Side-chain substitutions in a nanobody directed at an HPr domain-containing protein

The target was an HPr domain-containing protein from Candidatus Pacearchaeota: MLMTILSDRIEVDSRDFYEEDILIRDFLGIHQRPSRAIAILAGKYEGDVRISYGSCEADAKSEMEVMLLSVIGGETVRLKVSKKYENYFSVANNIISLMSSELMTPISTILVSTN

The starting nanobody, numbered sequentially along its chain, was: EVQLLESGGGLVQAGDSLRLSCAASGRTSRVATTGWFRQAPGKEREFVAAIILSSGSTYYADSVKGRFTISRDNAKNTVYLQMNSLKPEDTAIYYCAASPVNDPDLVHEEILYKYWGQGTQVTVSS

This is the structural model for those sequences.
């Protein structure tokens, strides 16, 4: 049996994405603080992570690009996580868990009284 | 959505032990990680320890490793911090916090913790 060994240049199809639609339940939408949290989570993944909203798309690793999508509460966005690396599903689930919560701002910040 | 209630703080002498408790209520199925943070007077709040509730995996700041132990009782929705060999520099307000994220590499990231208790004072005199 003859086996042909290709070069170590293996092209990965960048269109092979895990995709989920996410309803943004946070009443304040995706403002600066959630955008930073999303960017930190997405930054752990070596592959592409993108968020699309209407005709716009952001690199989820960029706090600024995510914030500039200007997503308000009650809107649906699409998360896209490249399947290039085997941990894509775990990363996607963590991002979904963060973005699906009703409060992306820490509740203690809202409820703390001064002494 | 999720309420956290700390207990067990107090005034102790150097070398003593204390056990802190963090009882969670509400939508506790949304909690993937529970952590402890502390804030000493005039300092920024810092990570102490965390546990990923599904796996039981534990993580510690270097300053407390070997002296503190985080554990869980999932049936009671309670996480514990056993603090042994306490030092004056352990004096702080200790906060329990909960996150929907279970990434081992991000357990120290305060911004990912959505739910916080009111804090409990620990004072270690020499």

All structures and binding effects were predicted computationally, and none was measured.

The first variant combined R30T in CDR1 with I111V in CDR3. Arg30 had no stable target contact, whereas Ile111 lay against target Arg33, Arg36 and Ala37. Modeling suggested that the binder retained about the same affinity, and the starting design remained the reference. Val111 kept the same partners, while binder Asn102 lost its hydrogen bond to target Asn94.

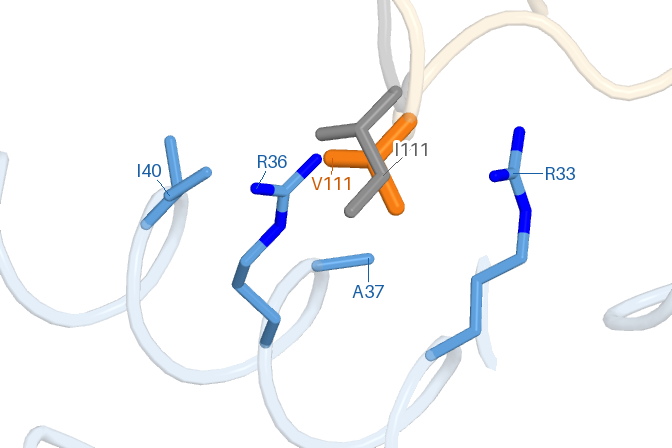
I111V beside target Arg33, Arg36, Ala37 and Ile40, with the old side chain gray, the new one orange and target residues blue. Dashes in these pictures mark polar contacts in a single prediction; the text counts only contacts that most of the models share.

R30E was next paired with N102G, replacing the CDR3 asparagine bonded to target Asn94. Predicted binding went down. Neither new residue engaged the target steadily, and the binder docked differently, perhaps because glycine loosened the loop, although the charge reversal could have contributed.

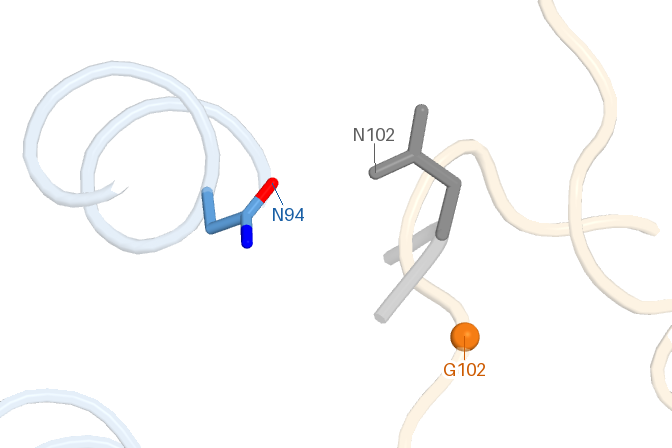
N102G beside target Asn94.

P100L replaced a CDR3 proline resting on target Ser97. Computed binding was impaired. Leucine only grazed target Ser97 and Ser101, and the bond from binder Asn102 to target Asn94 disappeared, suggesting that the proline ring had helped position the loop.

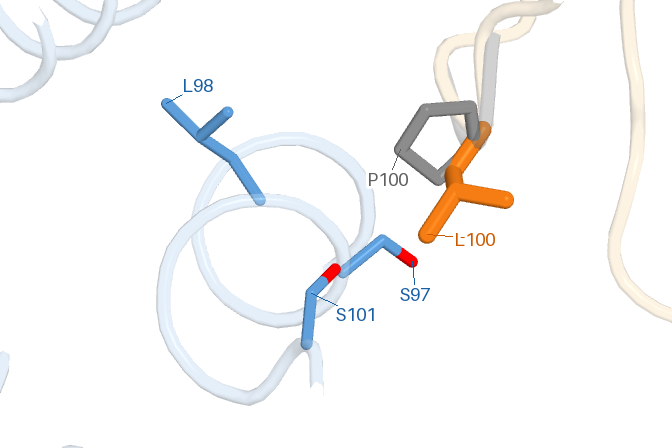
P100L beside target Ser97, Leu98 and Ser101.

H108D and Y115L altered two CDR3 residues without stable target contacts. The pair rendered the binder more potent in predicted binding and gave a new reference. Asp108 remained unengaged, but in a shifted pose Leu115 met target Thr105 and binder Pro100 reached target Leu103. This added packing may have outweighed the loss of a hydrogen bond from binder Asn102 to target Asn94.

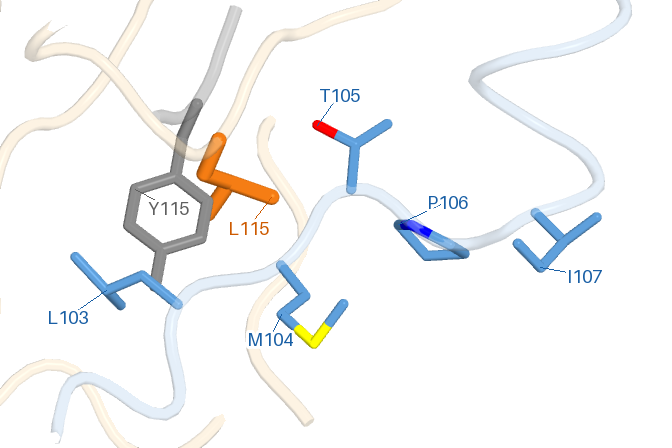
Y115L beside target Leu103 through Ile107.

R30L and P100Q followed. In the new reference, Arg30 touched target Leu103 and lay near the like-charged target Arg25, while Pro100 nestled among target Ser97, Leu98, Ser101 and Leu103. Modeling suggested a large loss of affinity. The binder could not be placed reliably, so no contacts were available to explain it.

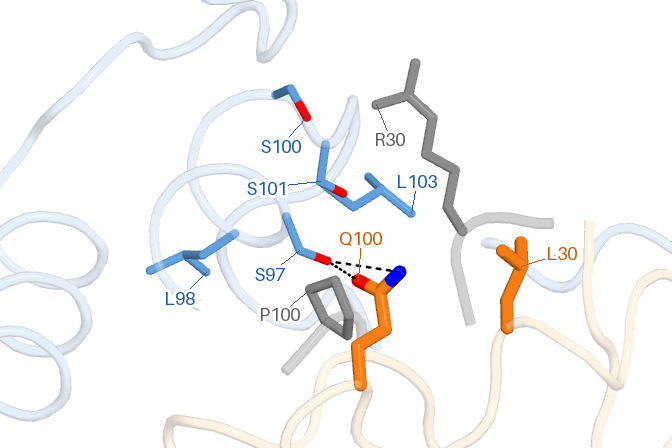
P100Q and R30L, with target Ser97, Leu98, Ser101 and Leu103.

P100V changed only the proline within that cluster. Predicted binding fell sharply. Valine kept target Ser97 and Leu103 but lost Leu98 and Ser101, implying that a nonpolar side chain of similar size could not reproduce the ring's shape or backbone restraint.

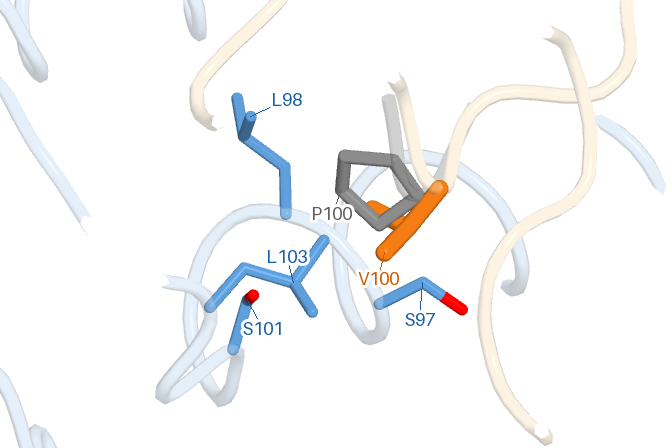
P100V beside target Ser97, Leu98, Ser101 and Leu103.

V101T and N102S altered neighbors in CDR3. Val101 contacted target Leu41, Asn94 and Leu98, and Asn102 made a backbone hydrogen bond with Asn94. Computed binding was essentially preserved, and the reference stood. These contacts persisted, probably because threonine resembles valine in shape and the backbone bond did not require asparagine. Binder Asp105 and Leu106 added packing against target Lys44 and Leu41, respectively, without evident benefit.

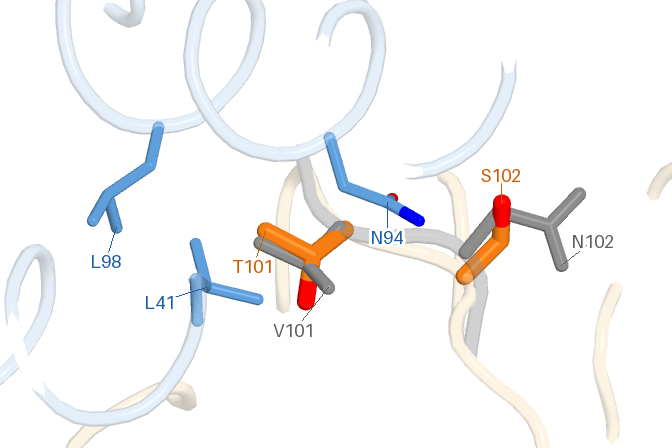
V101T and N102S beside target Leu41, Asn94 and Leu98.

I111V, now alone, shortened the side chain lying against target Arg33, Arg36 and Ala37. It made the binder more potent in modeled binding and was carried forward. Valine retained those partners, and binder Glu110 gained a backbone hydrogen bond to target Arg33. The smaller residue may have let the loop settle closer, although no gain had appeared alongside R30T in the starting design.

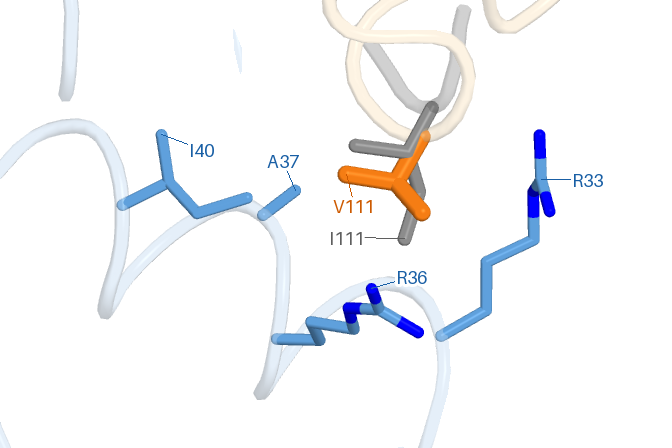
I111V beside target Arg33, Arg36, Ala37 and Ile40.

S99F and D105G replaced a CDR3 serine that brushed target Leu103 and an aspartate salt-bridged to target Lys44. Modeling indicated much lower affinity and yielded no dependable complex. Added bulk, the missing charge pair and glycine's flexibility were all plausible causes.

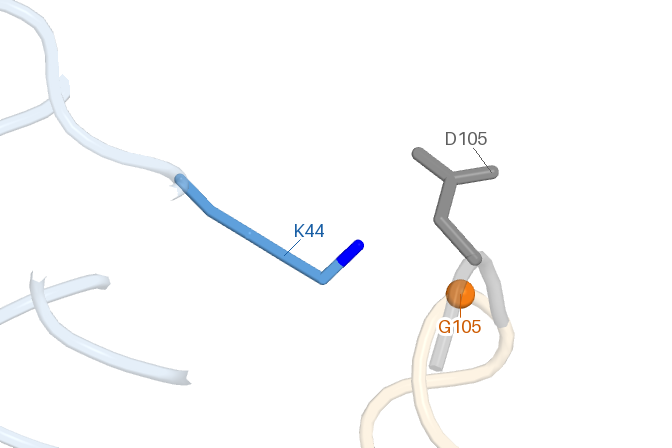
D105G beside target Lys44.

K114I was combined with the reversion L115Y. Lys114 had hydrogen-bonded to the backbone of target Leu98 and lain against Leu98 and Leu103, the latter also touched by binder Leu115. Predicted binding went up, and this variant became the reference. Ile114 met target Met104, Tyr115 skimmed target Ser101, and framework Trp116 reached target Pro106. These new, largely nonpolar contacts may have outweighed those lost at target Leu103 and Ser101, but neither substitution could be credited alone.

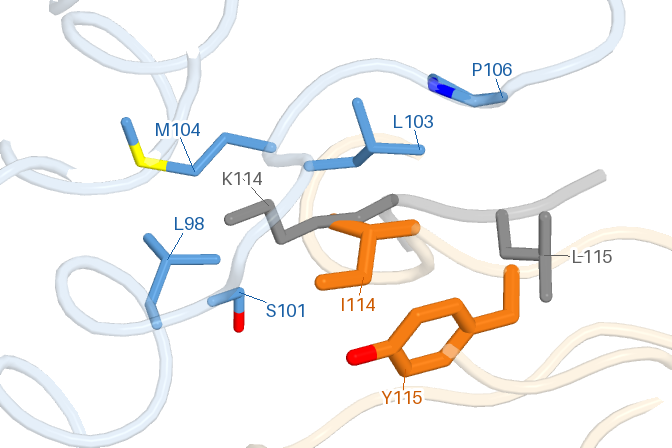
K114I and L115Y beside target Leu98, Ser101, Leu103, Met104 and Pro106.

E110V and L112I changed a CDR3 glutamate now in marginal contact with target Arg33 and a leucine seated on target Ala37 and Leu41. Computed binding was severely impaired. Val110 remained peripheral, while Ile112 left both helical partners and only grazed target Leu98. Branching nearer the backbone may have suited this patch poorly. Other contacts also vanished, including a salt bridge between binder Arg27 and target Glu102.

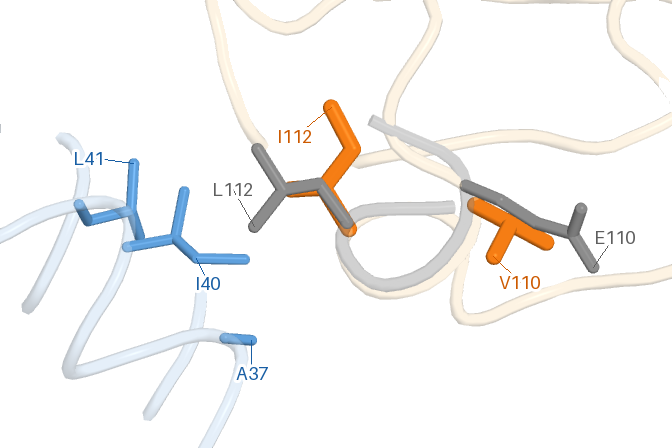
L112I and E110V, with target Ala37, Ile40 and Leu41.

E110L alone replaced the glutamate bordering target Arg33. It left the binder less potent in predicted binding. Leucine made equally little contact, and binder Tyr113 lost its backbone hydrogen bond to target Arg33, hinting that the glutamate supported the loop indirectly.

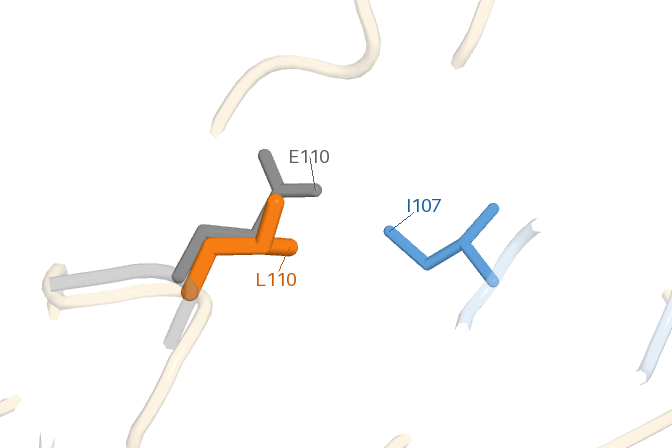
E110L, with target Ile107.

Y113Q replaced the CDR3 tyrosine making that backbone bond. Modeling suggested that the binder lost much of its affinity. Glutamine scarcely reached target Arg33, and contacts with target Ile40, Leu98 and Glu102 were lost, although binder Asp103 gained a salt bridge to target Lys44. The aromatic ring may have braced the loop.

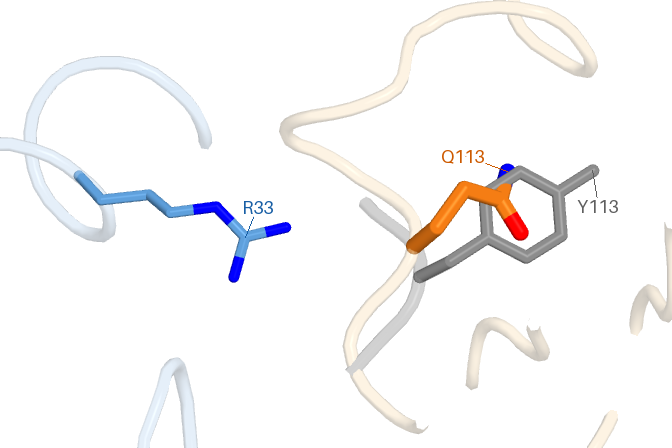
Y113Q beside target Arg33.

D105Y and L112R replaced the aspartate paired with target Lys44 and the leucine covering target Ala37 and Leu41. Predicted binding dropped steeply. In a shifted pose, Tyr105 hydrogen-bonded to the backbone of target Leu41 and Arg112 to target Asn94, while binder Pro100 left target Ser97 and Leu98. The new bonds apparently could not replace the original charge pairing and packing.

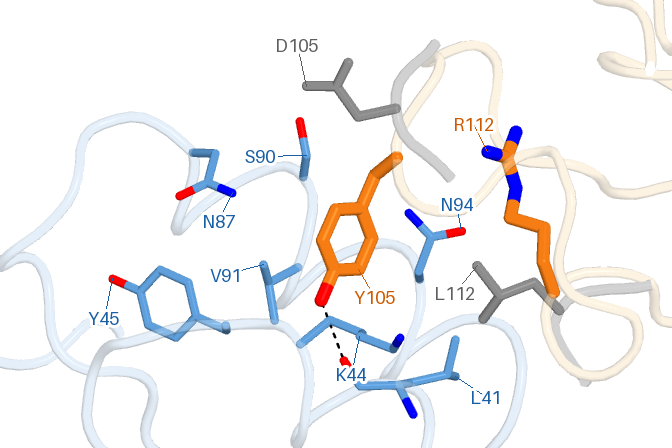
D105Y and L112R near target Leu41, Lys44, Val91 and Asn94, with the old binder laid onto the new pose.

P100L and L112I together altered the residues resting on target Ser97 and Leu98 and on target Ala37 and Leu41, respectively. Computed binding was greatly impaired. No reliable docking emerged, so the cause remained uncertain, though both sites plausibly depended on side-chain shape.

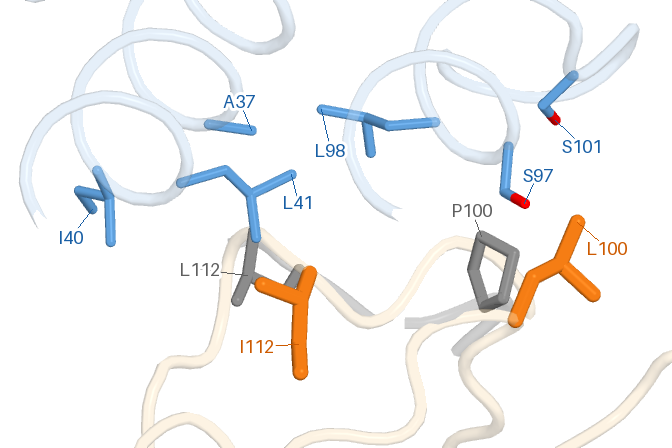
P100L and L112I, with target Ala37, Leu41, Ser97 and Leu98.

P100N and I114R replaced the same proline and the isoleucine touching target Met104. They rendered the binder far less potent in modeled binding. Asn100 hydrogen-bonded to target Ser97, and Arg114 to target Ser101 and the Leu103 backbone, but contacts with target Ile40, Asn94 and Glu102 were lost. Polar groups must shed water to form such bonds, and these probably did not repay the lost packing.

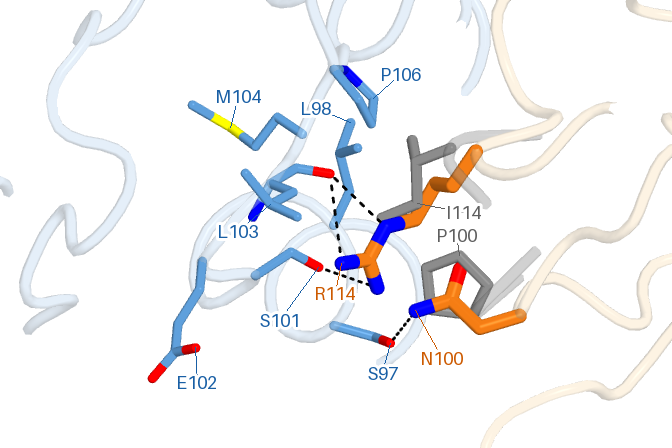
I114R and P100N beside target Ser97, Ser101, Leu103 and Met104.

N102T and L106Y changed the asparagine with a backbone bond to target Asn94 and a CDR3 leucine lying on target Ile40 and Lys44. Modeling pointed to a large loss of affinity. Thr102 merely brushed target Asn94, whereas Tyr106 contacted target Ile40, Leu41 and Lys44 and bonded to the Ile40 backbone. Binder Glu109 and Trp116 lost target Ile40 and Pro106, respectively, possibly because tyrosine's bulk or threonine's branching displaced the loop.

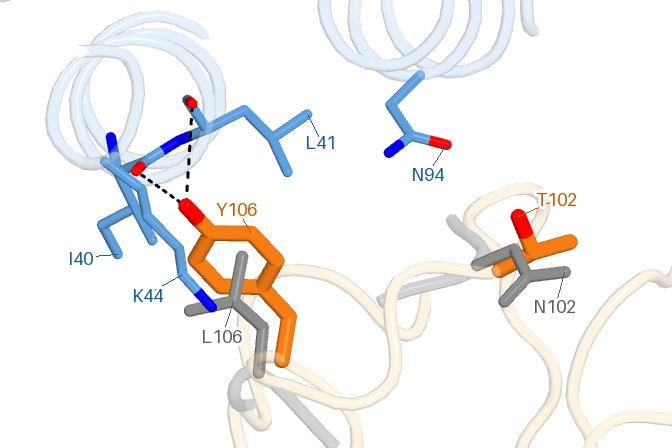
L106Y and N102T beside target Ile40, Leu41, Lys44 and Asn94.

The best design carried H108D, I111V and K114I, with Tyr115 restored, and was predicted to bind far better than the starting nanobody: EVQLLESGGGLVQAGDSLRLSCAASGRTSRVATTGWFRQAPGKEREFVAAIILSSGSTYYADSVKGRFTISRDNAKNTVYLQMNSLKPEDTAIYYCAASPVNDPDLVDEEVLYIYWGQGTQVTVSS

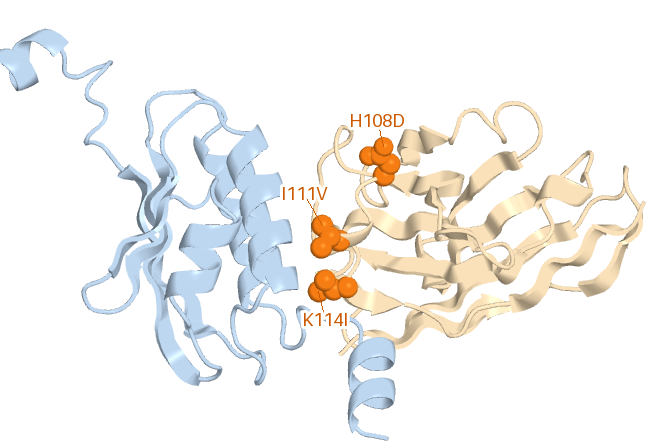
The final complex, with the target pale blue, the binder pale orange and side chains differing from the start as orange spheres.

Overall, the predictions favored a CDR3 that laid compact nonpolar side chains on the target's helices: binder Pro100 on Ser97 and Leu98, binder Val101 on Leu41 and Asn94, binder Leu106 on Ile40 and Lys44, binder Val111 on Arg33 and Ala37, and binder Leu112 on Ala37 and Leu41. Binder Ile114 and Trp116 extended this packing to target loop residues Met104 and Pro106. The favored design also paired binder Asp105 and Arg27 with the oppositely charged target Lys44 and Glu102, and kept backbone hydrogen bonds linking binder Asn102 and Tyr113 to target Asn94 and Arg33.

Single substitutions most directly supported proline at binder position 100, glutamate at 110, valine at 111 and tyrosine at 113, while Thr101 and Ser102 were tolerated together. The predictions disfavored every variant that replaced Pro100. On the weaker evidence of paired substitutions, they also disfavored replacing binder Asp105 or Leu112, enlarging Leu106, introducing glycine into CDR3, and trading close nonpolar packing for additional hydrogen bonds.